Tuning a nanobody against a Tctex-type dynein light chain

The target is a protein from Sarcocystidae related to dynein light chain Tctex-type 1.

Target sequence: MAATETLSKKAKWSVEEVERVILEVVEDQLQDVEYDEGVVSQWVNNICEECSRRLVDLKMPFKYIVQTAVLQRTGAGIHAGSSCFWEPADDGTIVCLWPRERLQSQEKKGGVQACVVVYVISL

Starting nanobody, numbered sequentially: QVQLQESGGGLVQAGGSLRLSCAVSGISISDFYMYWYRQAPGKQRELVAIINGDGSASYADSAKGRFTISRDNTKNTVYLQMDNLKPEDTAVYYCNARRRGRNYWGQGTQVTVSS

Predicted starting complex, target first:
């Protein structure tokens, strides 16, 4: 069975494709930056708008909600959750953390981390 | 074949002004997020300003109120106007363009602010 997880003729979204879009958009904004109050709002807006635009460009019959949190890396943890009452077979959520893993990033006090959540809702 | 070429750096007295230019070829700046970064000797490179394709801009706290990023799409050029310069602004200034995983850097231009 292919990794599509699709057994019907309904349009299905790809976790891998959405995740790739999110991570590329985040890298465009946050690579090589330190947290800065003067810029953080623009980073958040750019990530949300660019993710939305690129997802709409896929021309799939979905609605998208994009939420972004950008945080200063202070060693504090963050936990985020959501609950949705919808059609689990058709609708879904993708959560991307950036950097993807703490061991893969060069962590410095003052750096940034991000959590981007995309809800994909079938029309 | 993409080139970002900074110019306009030099030596200036504290309190003075400089205007940096980043001339771009091979891509359209209207399609990219355009950044200015700087790197002082012995320090990490730091963000100075960002300008979006629609002209909206933001500034790092160290630059806010003194520096202005702008763009001229007809010349495919981004500018950084630097006013009220301080010795702490001494650095090599770099232009950077990013979008869709493409990331281009200029060679940098030296700005030296004497006290």
């Amino acid at each position: 069975m292919a990794a599509t997880e699709t057994l019907s003729k309904k349009a299905k979204w790809s976790v891998e494709e959405v995740e790739r879009v999110i991570l590329e958009v985040v890298e465009d904004q946050l690579q090589d930056v330190e947290y800065d109050e003067g810029v953080v709002s623009q980073w958040v807006n750019n990530i949300c708008e660019e993710c939305s635009r690129r997802l709409v460009d896929l021309k799939m019959p979905f609605k998208y909600i994009v939420q972004t949190a950008v945080l200063q890396r202070t060693g504090a943890g963050i936990h985020a959750g959501s609950s949705c009452f919808w059609e689990p077979a058709d609708d879904g959520t993708i959560v991307c953390l950036w950097p993807r893993e703490r061991l893969q990033s060069q962590e410095k006090k003052g750096g940034v981390q991000a959590c981007v959540v995309v809800y994909v809702i079938s029309l | 074949q993409v080139q970002l070429q900074e110019s306009g750096g030099g030596l200036v007295q504290a309190g003075g002004s400089l205007r940096l230019s980043c001339a771009v070829s091979g891509i359209s700046i209207s399609d990219f997020y355009m950044y200015w970064y700087r790197q002082a000797p012995g320090k990490q490179r730091e963000l100075v300003a960002i300008i979006n394709g629609d002209g909206s801009a933001s500034y790092a706290d160290s630059a806010k109120g003194r520096f202005t990023i702008s763009r001229d799409n007809t010349k495919n050029t981004v500018y950084l106007q630097m006013d009220n310069l301080k010795p702490e602004d001494t650095a090599v200034y770099y232009c950077n363009a990013r979008r869709r995983g493409r990331n281009y850097w200029g060679q940098g231009t030296q700005v030296t602010v004497s006290s």

Every structure and binding outcome here is predicted by computation, and none is measured.

Does R98Q make the nanobody bind better? R98, in CDR3, rests against target D28 and Q31, hydrogen-bonds to the Q31 backbone and forms a salt bridge with D32. No, predicted binding is far worse, with no reliable pose. Neutral glutamine probably cannot replace arginine's charged tip.

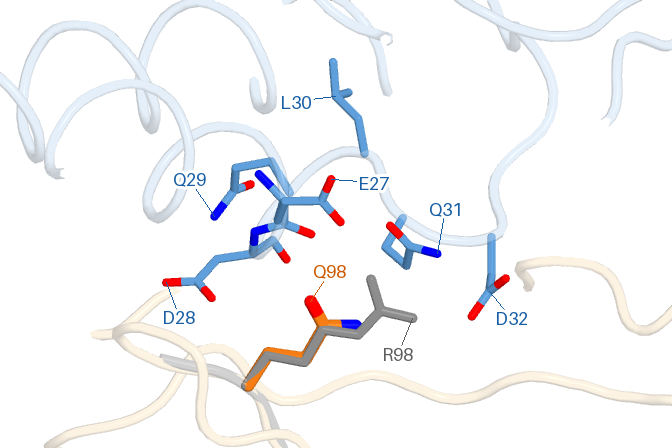
R98Q overlaid on the earlier pose near target D28, Q31 and D32, with the old side chain gray, the new one orange and target residues blue. The close-ups each come from a single predicted structure, whose polar contacts are dashed; the description keeps to bonds found in a majority of the models.

Would one expect S56G to bind less well than the running best, still the starting design? S56, in CDR2, hydrogen-bonds through its backbone to target Q42. Yes, far weaker binding is predicted, and the placement becomes uncertain. Glycine keeps the backbone atoms, but its flexibility may unsettle the loop presenting them.

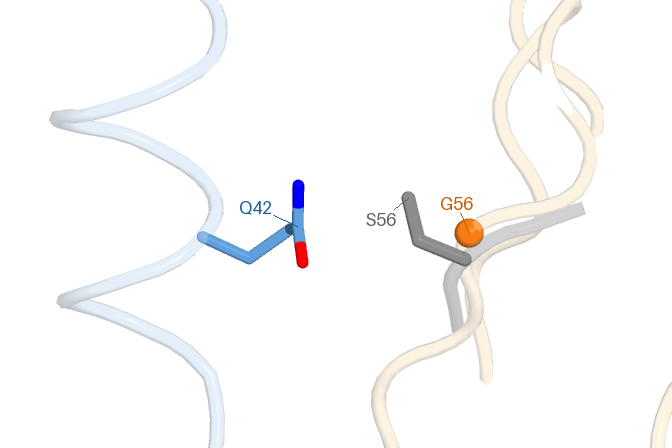
S56G beside target Q42.

Is R98N tighter, looser or the same? It replaces the arginine spanning target D28, Q31 and D32. Much looser, by prediction, with no convincing complex. Asparagine is short and uncharged, a poor match for an acidic patch.

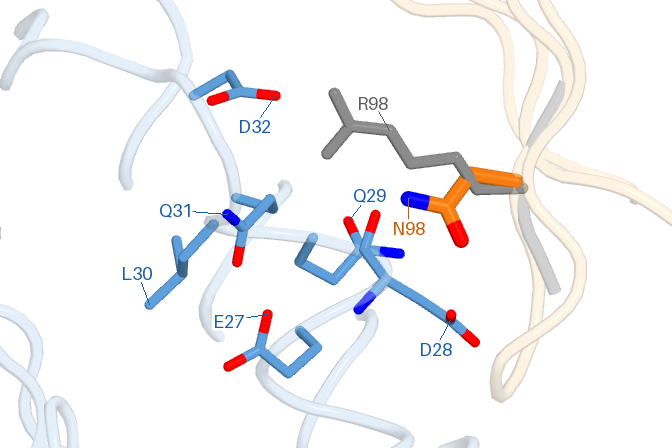
R98N overlaid on the earlier pose near target D28, Q31 and D32.

Does R98T weaken or strengthen the grip? The same arginine and its bridge to target D32 are at stake. It greatly weakens the predicted grip, leaving no dependable pose. Threonine branches near the backbone and likely cannot reach the partners arginine does.

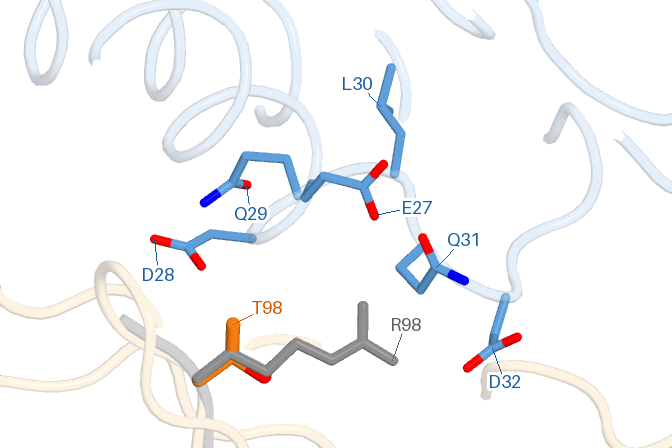
R98T overlaid on the earlier pose near target D28, Q31 and D32.

Does R98K improve binding? Lysine keeps the positive charge that R98 offers target D32. No, modelled binding falls sharply and the pose is again unresolved. Charge alone seems insufficient: arginine's flat guanidinium group can donate several hydrogen bonds while lying against neighboring residues, which lysine imitates poorly.

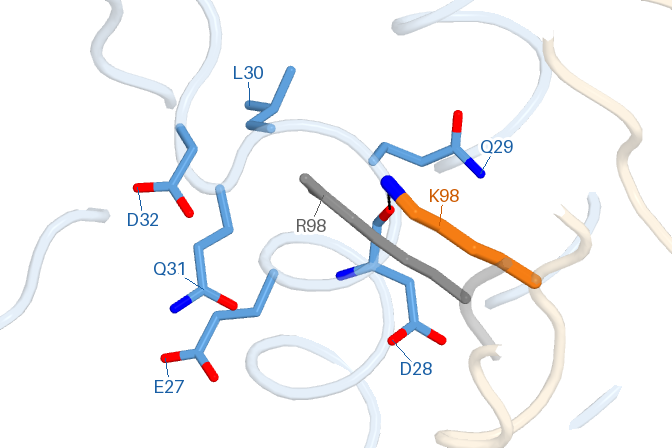
R98K near target D28, Q31 and D32.

Should we anticipate weaker binding from N52D? N52, in CDR2, hydrogen-bonds to target Q42 and N46. Yes, the prediction is far weaker, with no trustworthy pose. Aspartate is similar in size, but it cannot donate a side-chain hydrogen bond and brings negative charge to an acidic surface.

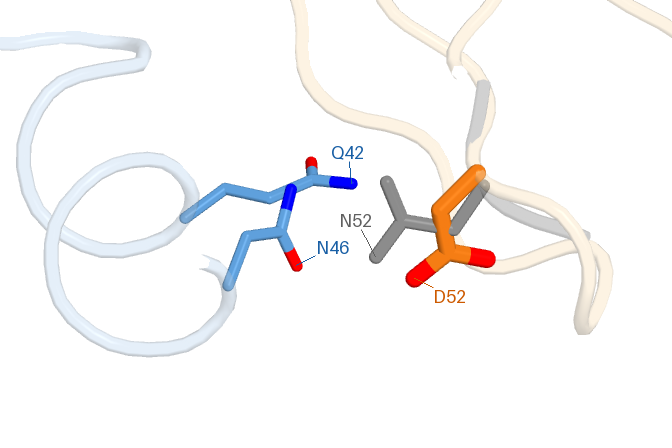
N52D beside target Q42 and N46.

What is the verdict on Y35R? Y35, in CDR1, hydrogen-bonds to the backbone of target D28. Predicted binding is about the same, so tyrosine stays for now. R35 bonds to the D28 and Q31 backbones, and the pose shifts. Binder Y33 trades target N46 and E50 for D28 and Q29, binder Y37 gains a bond to D32, and binder L47 leaves V39. Gains and losses appear to cancel.

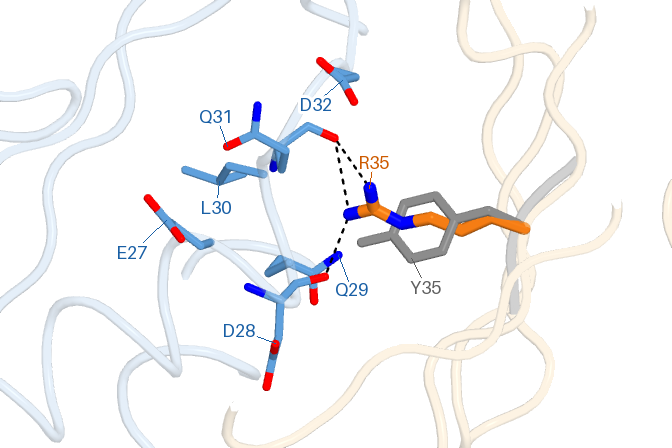
Y35R near target D28 and Q31, with the old binder overlaid on the new pose.

Does R99E loosen or tighten the hold? R99, in CDR3, forms a salt bridge with target E50 but sits near the like-charged R53. It loosens the predicted hold, and no clear pose emerges. Glutamate might suit R53, but repulsion from E50 and nearby acids probably outweighs that.

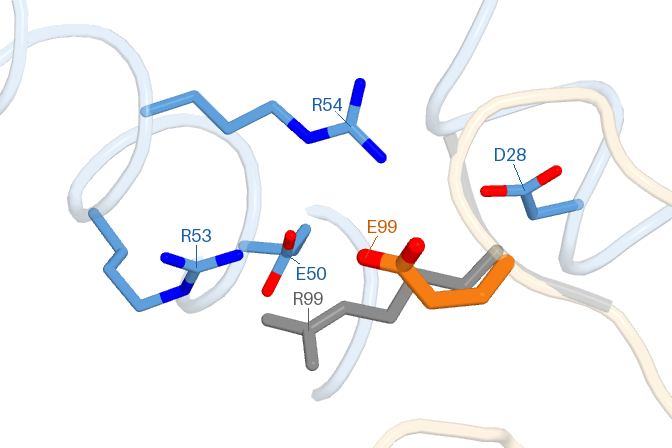
R99E among target D28, E50, R53 and R54.

Does S56T help binding? The serine it replaces contacts target Q42 through the backbone. Yes, predicted binding goes up, and this mutant becomes the running best. T56 makes the same hydrogen bond, so the contacts do not explain the gain. Its branched side chain may steady the loop, the opposite of glycine's likely effect.

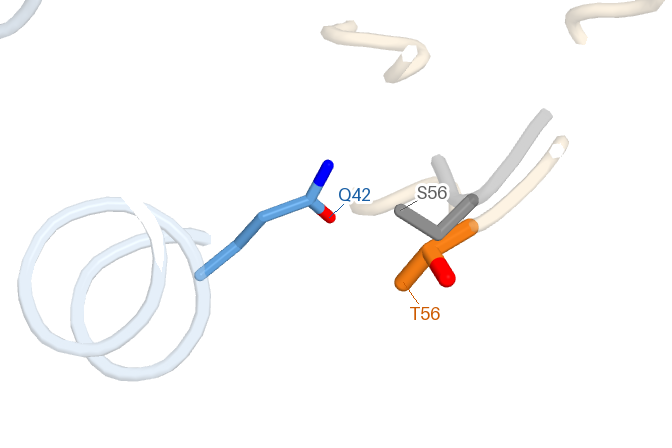
S56T beside target Q42.

Would S58G be expected to fall behind the running best, which now carries T56? S58, in CDR2, nestles against target V39 and Q42, bonding to Q42 through both backbone and side chain. Yes, weaker binding is expected. G58 keeps only the backbone bond, suggesting that serine's hydroxyl and close fit contribute.

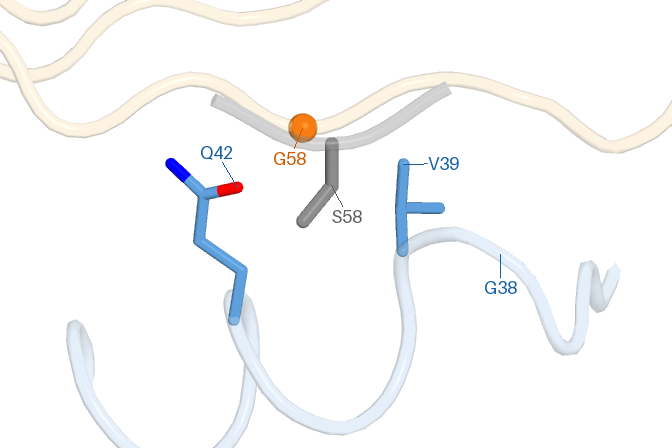
S58G near target G38, V39 and Q42.

Is Y59A tighter, looser or unchanged? Y59, in CDR2, only grazes target D36, G38 and V39. Tighter, in the model, and A59 joins T56 in the running best. Alanine is just as peripheral, but binder D61 now packs against target D36. Removing the ring may let this stretch settle closer.

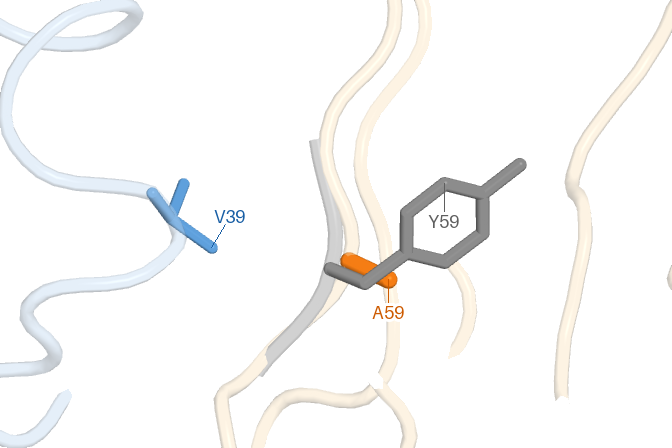
Y59A near target V39.

What does R100S do to the grip? R100, in CDR3, bridges to target D57, lies against the like-charged R54 and bonds through its backbone to D28. The predicted grip is essentially unchanged, so R100 stays. Serine keeps the backbone bond, and binder Y35 gains a bond to target Q29. Losing an attraction and a repulsion together may roughly balance out.

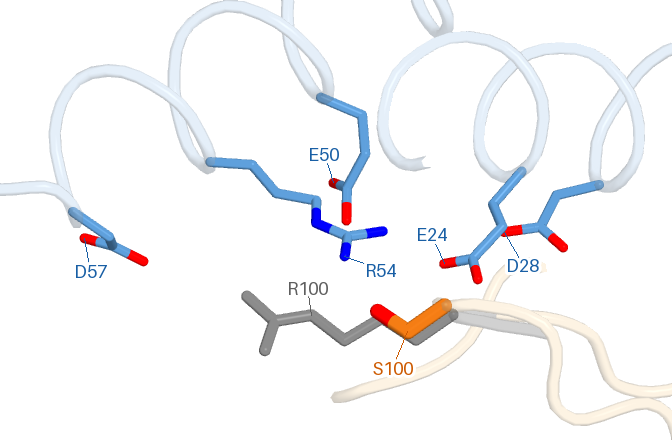
R100S near target D28, R54 and D57.

Does N52K make binding better? It replaces the amide that links target Q42 and N46. No, computed binding is far worse, without a credible pose. Since both charges fare badly here, the site probably needs a compact, neutral group that both donates and accepts hydrogen bonds.

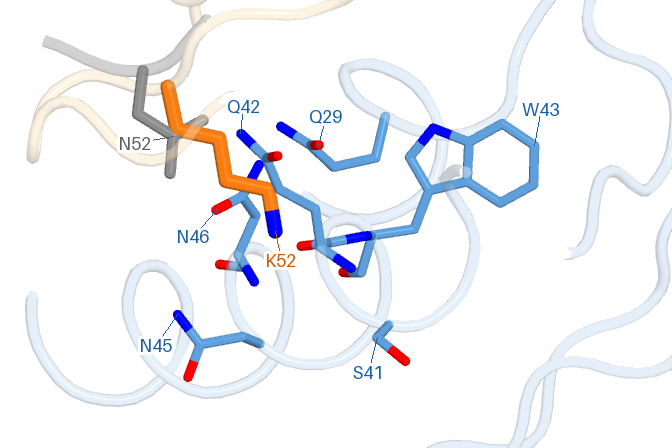
N52K overlaid on the earlier pose near target Q42 and N46.

Would one anticipate a loss from Y33F? Y33, in CDR1, leans on target N46 and E50 and hydrogen-bonds to E50. No, comparable binding is anticipated, and tyrosine is kept. Phenylalanine preserves the packing without the bond, so the hydroxyl seems dispensable.

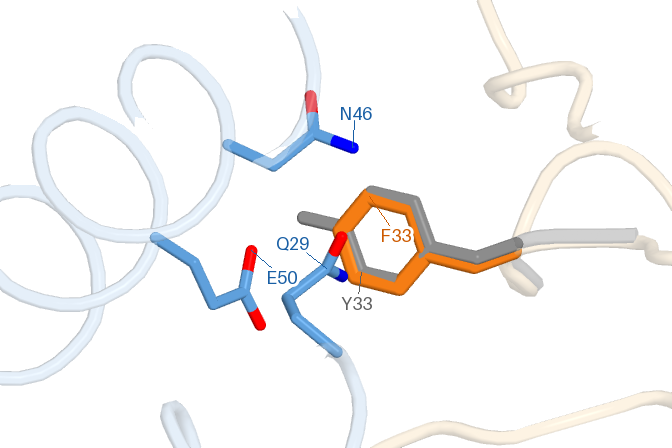
Y33F near target Q29, N46 and E50.

Is R99N tighter, looser or the same? R99 still pairs with target E50, close to R53. About the same, by prediction, and arginine remains. N99 only brushes target D28 and E50. The salt bridge thus looks optional, and glutamate's earlier cost more likely came from its negative charge.

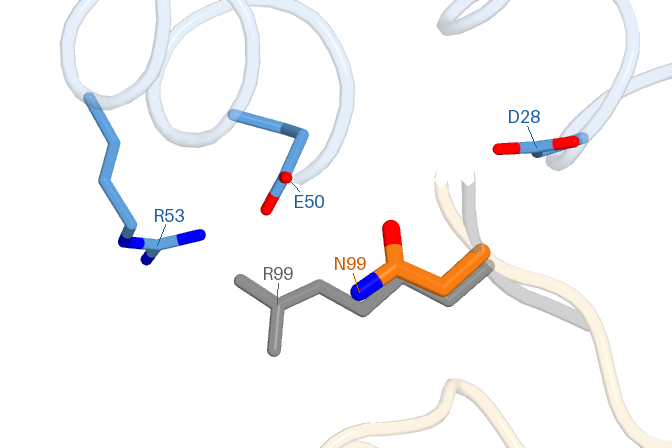
R99N near target D28, E50 and R53.

Does Y35S weaken or strengthen the grip? The tyrosine bonds to the backbone of target D28. It strengthens the predicted grip, and S35 joins T56 and A59 in the running best. Serine makes no lasting target contact, but binder R100 gains a salt bridge with E50, while binder I50 loses its packing on Q42 and R98 a bond to the D28 backbone. A small residue may give the interface room to resettle, which bulky arginine would not.

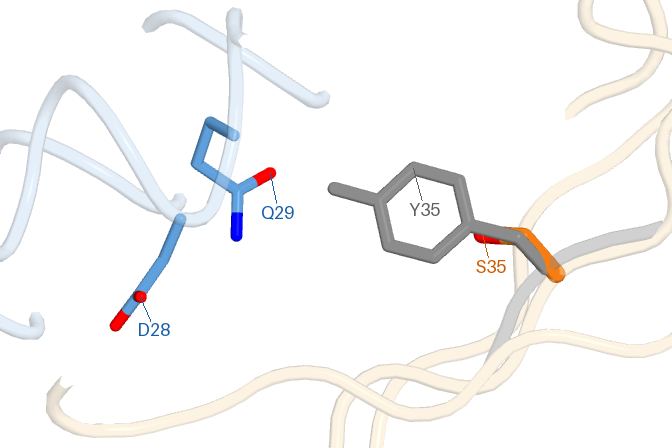
Y35S near target D28 and Q29.

Does R98Q improve binding on this updated background? R98 still touches target D28, bonds to the Q31 backbone and bridges to D32. No, predicted binding again drops steeply, with no reliable pose. The gains elsewhere apparently cannot make up for this arginine.

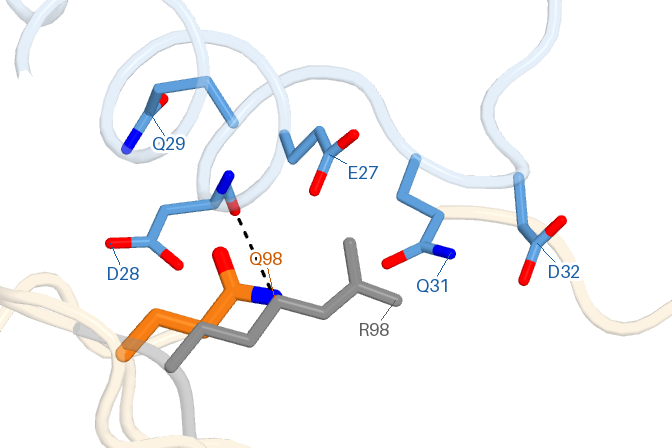
R98Q on the updated binder near target D28, Q31 and D32.

The best design overall is Y35S/S56T/Y59A, predicted to bind far better than the start, with a confidently modelled interface.

Final sequence: QVQLQESGGGLVQAGGSLRLSCAVSGISISDFYMSWYRQAPGKQRELVAIINGDGTASAADSAKGRFTISRDNTKNTVYLQMDNLKPEDTAVYYCNARRRGRNYWGQGTQVTVSS

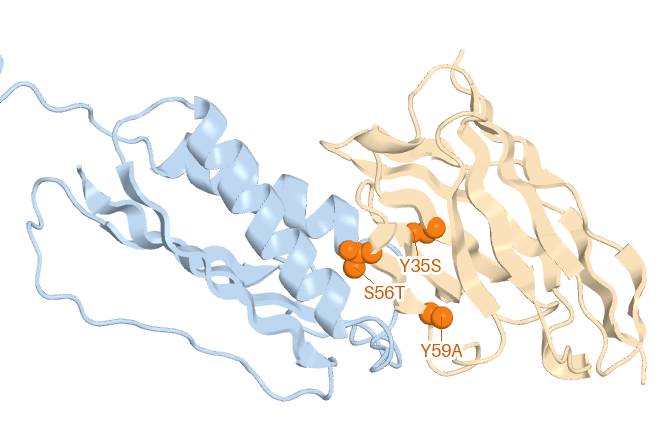
The final complex, with the target pale blue, the binder pale orange and the substituted side chains as orange spheres.

The predictions favor a binder with two anchors. One is arginine at 98, facing target D28, Q31 and D32, where even lysine falls short. The other is CDR2 around target Q42 and N46, with a neutral asparagine at 52, threonine at 56 and serine at 58. Binder Y37 and L47 add packing around target V33, V39 and W43, though neither was varied.

Away from the anchors, the models prefer small side chains at 35 and 59, accept either tyrosine or phenylalanine at 33, and tolerated a neutral polar residue at 99 or 100 before S35 was introduced. They argue against replacing R98, putting either charge at 52, using glycine at 56 or 58, or placing an acid at 99 opposite target E50.